The target is a xylosidase arabinofuranosidase from Colletotrichum.

Target sequence: MRLTASRANLTTDLNFNTSTEGVTALFRRQEHTYFNFSVDLQLGFGKSSGDEMGISHFGTPDQHADLGIVHLEDVYESAGKLKPYLRVRARSVNVFTAPEPTTTPVPEGWLGDPIRLRISPRNESHYEFFASSVGQNGKEEAIGLYSTALLSGDGAGTGGVLGIYATTNGGIYPFDGYVSRWRYQPVAQQVGYNSTIFVPT

Starting minibinder sequence: AIIIIDGSDDFDDLYLELEKDEEPIKTITKDGIERDVYKGTLKDEDGNIIYKAEVEAYIEYGIYFETLKLLPN

Predicted starting complex, target first:
């Protein structure tokens, strides 16, 4: 799948009219309490500082958690070279449900291969972000943990939507990014407290 | 636009392009929001139709959405 990045992002506050400027994202509904959602991102899309692609667990513009690969100037080198970073960002109506904001370099050993970004529930109260290198049979790195309550108390009602986005974060030069191996795997549905129906394999 | 695909399971490296008809076939209301309904197709790079689709277009939260219902070919 190819995405052409929008100037507007899911995190908002860039003074765009998102109904006219557009927001580049593709989602599906979360249909199960327990699931796996993943995509593979092809690196090399970043041309300007702030160019980002990632996965999002989205309820509303004020209630979402995102794991992205954002291109930023290397903070540890004097050359001002763009490098990819794994970044967790979120919007929450309750600050206590927001994940810890993080920005960490994509490991050098991952730069030759697609990066797998994944969302899965850790338990009944939290979702977790993971990242790994596809080509290295690499160990997954747990990147962030966010409360299921982040997605509650709005019209989303069903746990929101899961998907991908591409944005320049306000930059005027669009880019194209490539995503493969979109997978949604239902695992189980909680139908009452202490009552869970597992999805047949 | 934010695109929502109902019932999407697995996609590999397949390129898919949405083509929506210029005129809606009807207008419906869901949860107090007016949606224009279009016929559409999802095509590969060679222009082959992979899916037919029903597209519901609407504005919510100040954002333009398109919800796709994939139909058998």

All structures and outcomes here are a model's predictions, plausible but untested by experiment.

Step 1. With the starting design as the reference, what does the binder change Y61→N do?

Result: The design ranks lower. In the reference, Y61 lies in a loop and rests against target T60 and P61; with asparagine, the model cannot place the binder reliably. The smaller, polar side chain probably cannot replace the ring's broad contact.

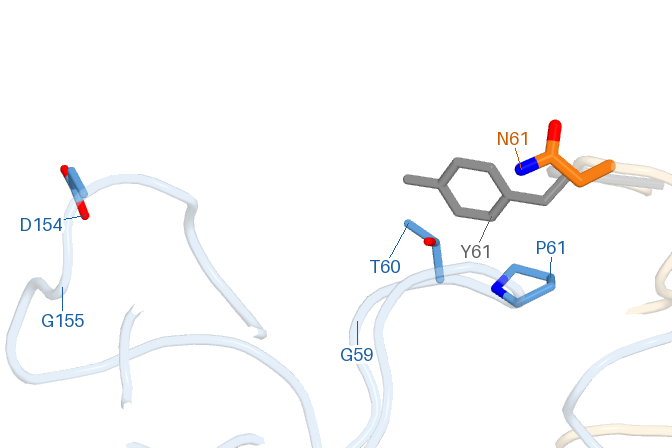
Binder Y61→N near target T60 and P61, with the old side chain gray, the new one orange and target residues blue. The close-ups each come from a single predicted structure, whose polar contacts are dashed; a bond that most other predictions lack is treated as absent in the text.

Step 2. How do I2→W and I5→L, both in the binder's first strand, affect the design?

Result: It ranks lower, and its placement is uncertain. Reference I2 packs against target V23, A25 and F27, while I5 touches target L26, and both form backbone hydrogen bonds to the target. Tryptophan may be too bulky, or leucine less suited to a strand than isoleucine.

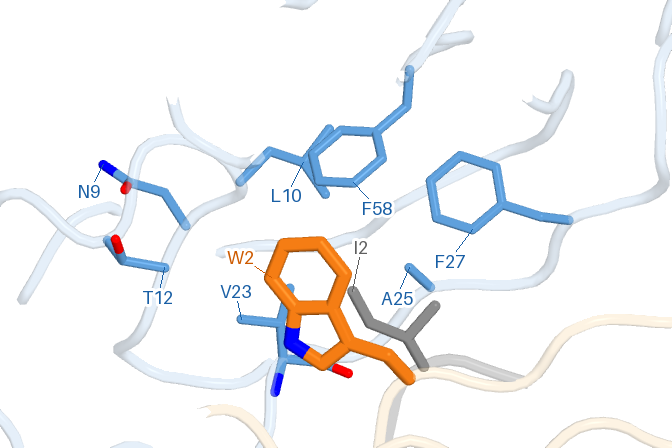
Binder I2→W near target V23, A25, F27 and F58.

Step 3. What follows from A1→S together with S8→L?

Result: This pair ranks higher and becomes the reference. Binder position 1 keeps its backbone hydrogen bond to target V23. L8 retains the backbone bond to target R28 and adds both a backbone bond and packing with target W182. Leucine against an aromatic ring is a plausible source of the gain, though it is not tested alone.

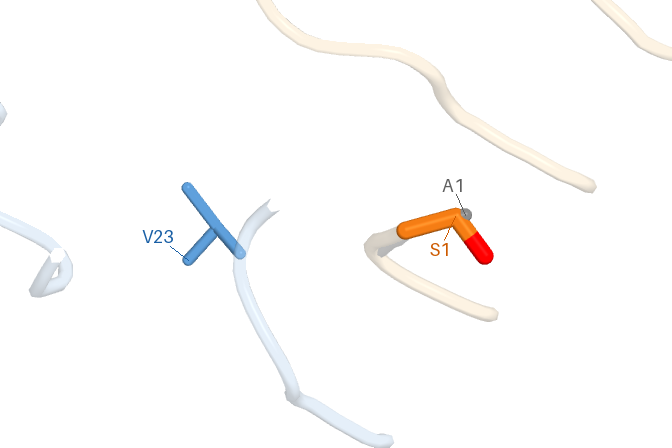
Binder A1→S beside target V23.

Step 4. What happens when D10→A removes a charge from the loop after the binder's first strand?

Result: The design ranks higher, so A10 is carried forward. In the reference D10 simply packs against target R183, and alanine does the same. These contacts leave the gain unexplained.

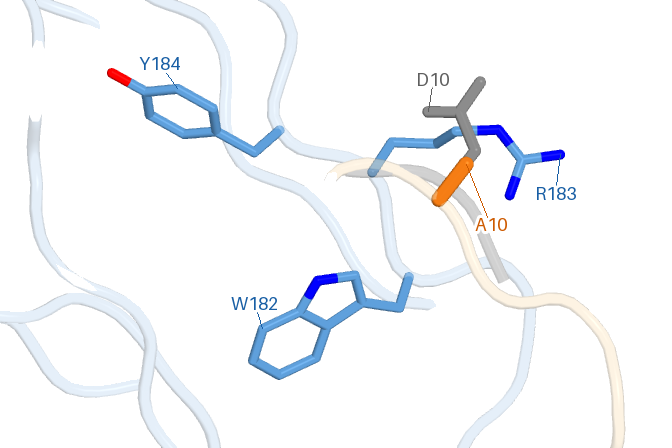
Binder D10→A near target W182, R183 and Y184.

Step 5. How does the binder fare with A10→E, L14→D and E60→K?

Result: It ranks higher, and all three changes enter the reference. E10 still lies against target R183, and position 60 has no lasting target contact in either form. D14 keeps the backbone bonds to target M1 and R2 and the packing on Y178, but leaves S180. Binder D6 now packs against target R29, binder D12 bonds to the backbone of target R181, and binder L16 reaches target M1. The loop may sit better, but no single change can be credited.

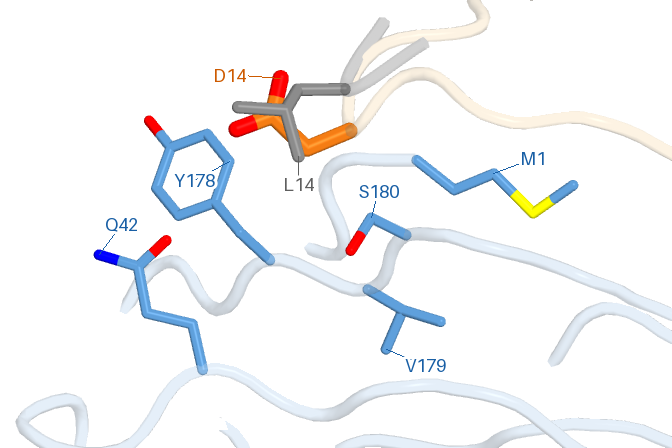
Binder L14→D near target M1, Y178 and S180.

Step 6. What is the combined effect of S1→H, D14→S and Y15→D?

Result: The design ranks about the same, and the reference stays. H1 preserves the backbone bond to target V23. S14 gives up its bonds and packing, only grazing target M1, and binder D13 loses its bond to M1 too. However, D15 replaces packing on target R2 with a hydrogen bond to its backbone, and binder F11 gains contacts with target W182 and R183. Gains and losses may cancel.

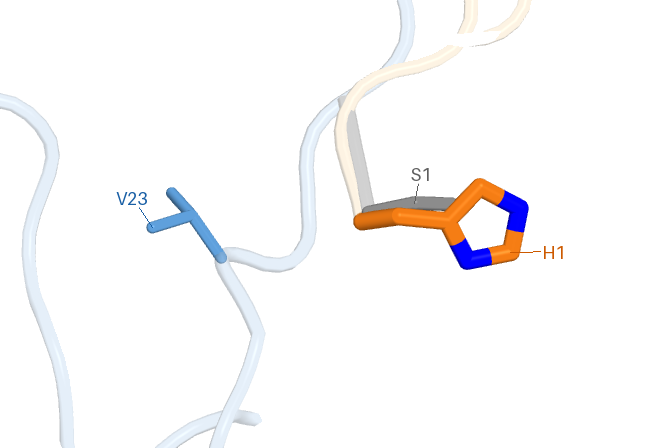
Binder S1→H beside target V23.

Step 7. Where do I2→E and Y15→L leave the design?

Result: It ranks far lower, with no dependable bound arrangement. Glutamate puts a charge where I2 meets the nonpolar target residues V23, A25 and F27, which is likely costly. Leucine also removes the ring that lies against target R2, so the blame may be shared.

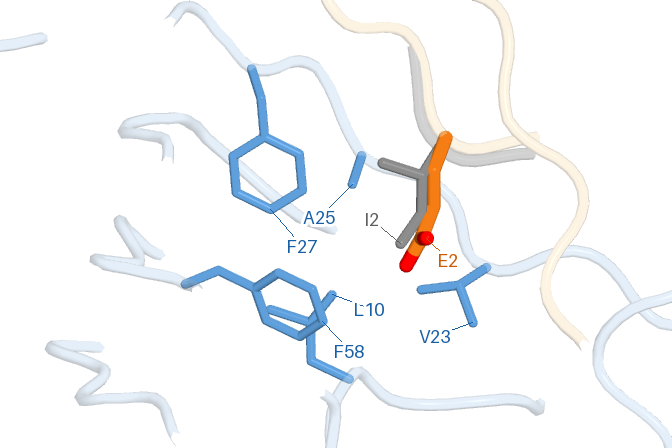
Binder I2→E near target V23, A25, F27 and F58.

Step 8. What comes of pairing S1→M with D9→N?

Result: The ranking is essentially unchanged, and neither change is kept. N9 trades a salt bridge with target R28 for a hydrogen bond and removes a negative charge near target E31. The binder's new methionine adds a backbone bond to target A25, but binder I2 loses its packing on A25 and its bond to target V23. These trades appear to balance.

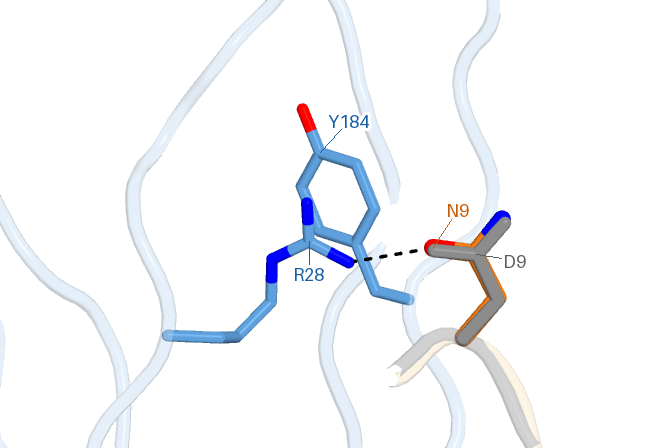
Binder D9→N near target R28 and Y184.

Step 9. What does D14→V do on its own?

Result: The variant ranks lower. Valine keeps the backbone bonds to target M1 and R2 and packs against S180 as well as Y178. Yet binder D6 stops packing on target R29, and binder D12 loses its bond to target R181. A branched, nonpolar residue here may unsettle the rest of the loop.

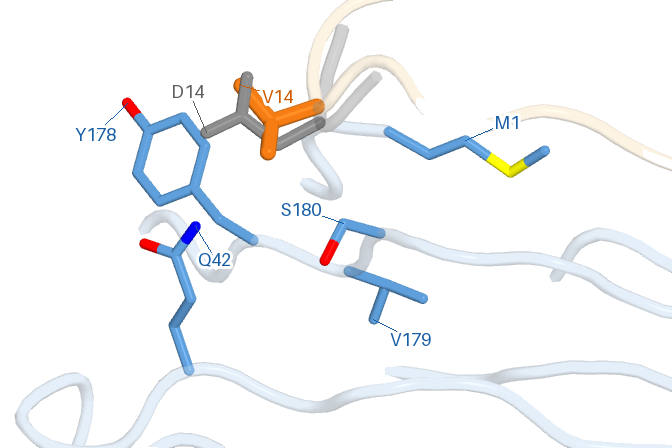
Binder D14→V near target M1, Y178 and S180.

Step 10. How does D9→N fare alongside E66→K?

Result: The pair ranks higher and is adopted as the reference. N9 again hydrogen bonds to target R28, keeps the backbone bond to Y184 and avoids the like charge of E31. Position 66 has no stable target contact before or after. Binder I2 gains target F58, while binder D6 loses its packing on target R29. Relief of repulsion may help, but D9→N brings no net gain in step 8, so K66 may matter too.

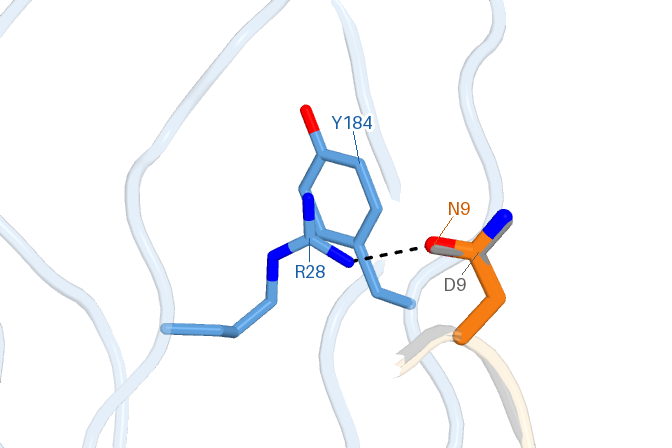
Binder D9→N beside target R28 and Y184.

Step 11. What is the effect of L16→R?

Result: The design ranks lower. Arginine still packs against target M1, but binder D13 loses its backbone bond to M1, and binder D14 loses its bond to target R2 and its packing on Y178. Binder F11 gains contacts with target L26, W182 and R183, apparently too little compensation. A long, charged side chain may pull the loop's far end out of position.

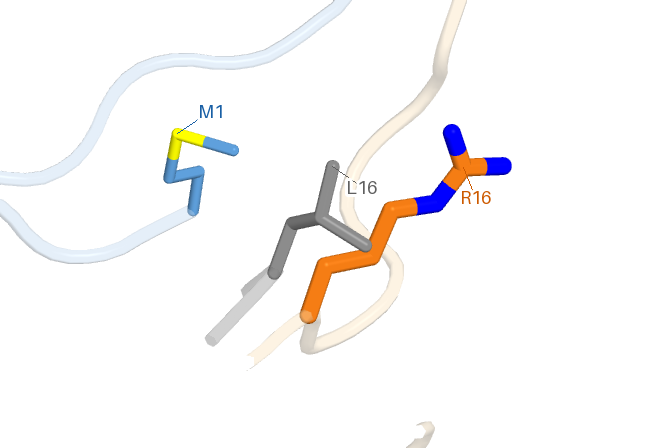
Binder L16→R beside target M1.

Step 12. What happens with G7→N and D14→L?

Result: Together they rank lower. G7 only brushes target R28, and N7 makes no persistent contact. L14 adds packing on target Q42 and S180, and binder Y64 reaches target S19. However, binder I2, D12 and L16 lose their respective contacts with target F58, R181 and M1. As in step 9, extra nonpolar contact at position 14 comes with losses elsewhere, although removing a flexible glycine could also hurt.

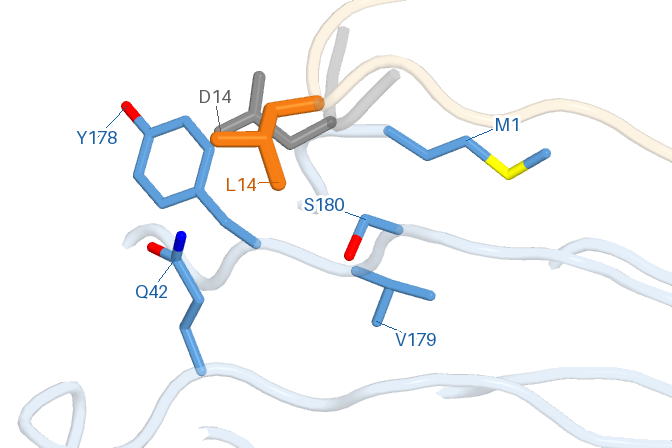
Binder D14→L near target Q42, Y178 and S180.

Step 13. How does the design respond to F11→K, D12→I and D13→V?

Result: It ranks lower. Position 11 loses its packing on target M1 and its backbone bonds to R181 and W182. V13 takes over those bonds and leaves M1, suggesting that the loop has slipped along the target. I12 packs against target R181 and R183 but cannot make the aspartate's salt bridge to R183. Binder I2, I4 and L8 also lose contacts.

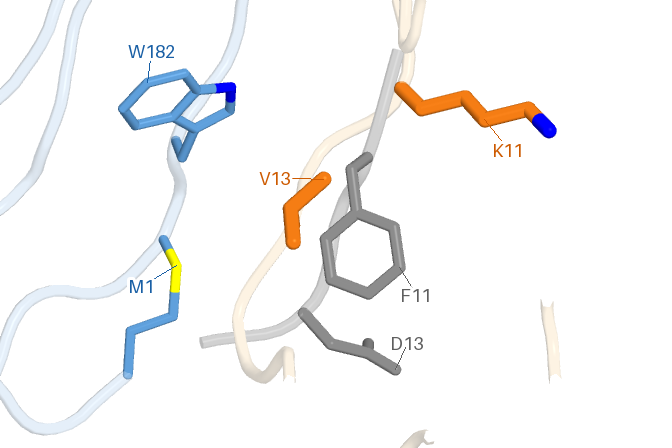
Binder D13→V and F11→K near target M1 and W182, with the old binder laid onto the new pose.

Step 14. What do S1→A and N9→D, both returns to starting residues, do?

Result: The design ranks lower. A1 keeps the backbone bond to target V23, and D9 restores the salt bridge to target R28 while still bonding to Y184. The contacts do not explain the drop, but they show that regaining a salt bridge need not improve a design.

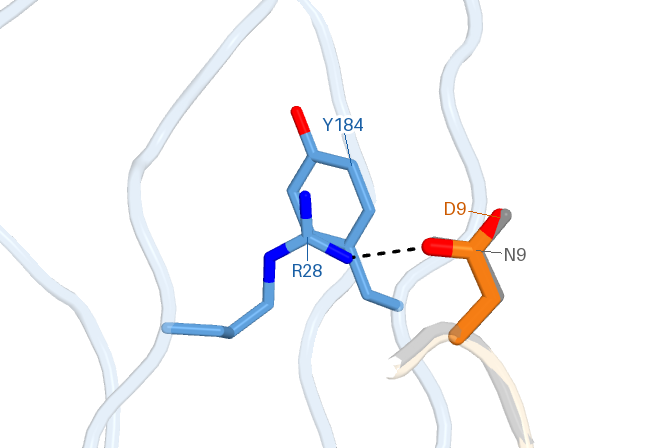
Binder N9→D near target R28 and Y184.

Step 15. What is the outcome of E10→D, F11→Y and L16→Q?

Result: This variant ranks lower. D10 keeps the packing and salt bridge that E10 has with target R183 in this reference, and Y11 preserves the contacts of F11. Q16, however, scarcely reaches target M1, and binder I2, D12 and D14 lose their respective contacts with target F58, R181 and Y178. Losing leucine is a plausible cause, as in step 11, but the changes are not separated.

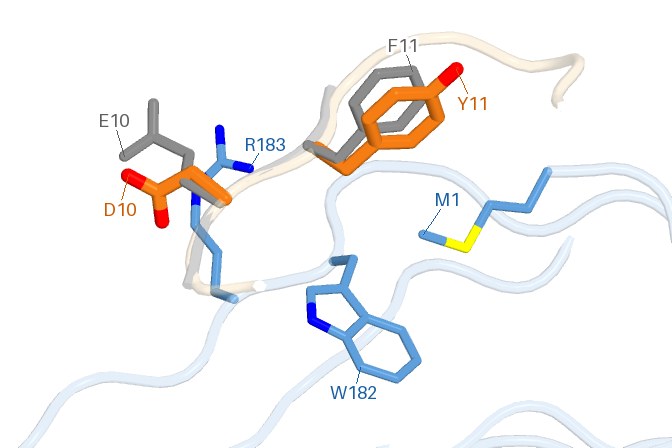
Binder F11→Y and E10→D near target M1, W182 and R183.

The best design is the reference from step 10, carrying S1, L8, N9, E10, D14, K60 and K66. It ranks far higher than the start, and the model is confident in its interface.

Final sequence: SIIIIDGLNEFDDDYLELEKDEEPIKTITKDGIERDVYKGTLKDEDGNIIYKAEVEAYIKYGIYFKTLKLLPN

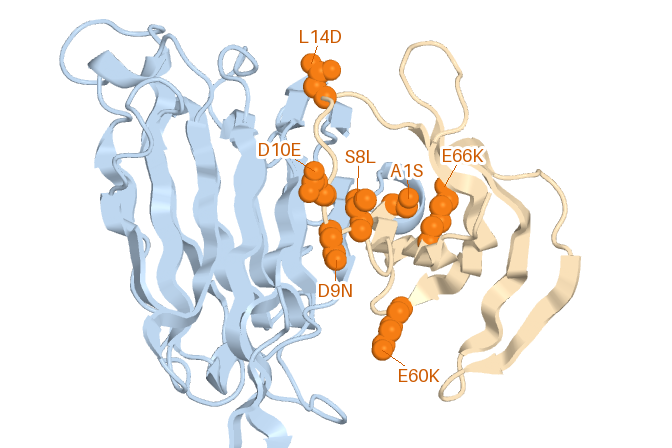
The final complex, with the target pale blue, the binder pale orange and side chains that differ from the start as orange spheres.

For this target, the predictions favor a binder strand whose backbone pairs with target V23, A25 and F27. Its isoleucines at positions 2 to 5 cover these residues, L26 and F58. Bulk or charge at binder position 2 looks risky, though each is tested only alongside another change.

In the following loop, the favored design sets leucine at position 8 against target W182 and a neutral amide at 9 beside target R28. Acids at 6, 10 and 12 meet target R29 and R183, although alanine also serves at 10. Phenylalanine at 11 and leucine at 16 pack against target M1, while position 14 appears to prefer a small polar residue to valine or leucine. Farther along, binder Y61 supplies a ring for target T60 and P61.

The predictions argue against shrinking that ring to asparagine, making position 16 charged or polar, and adding local packing at the cost of the loop's backbone hydrogen bonds.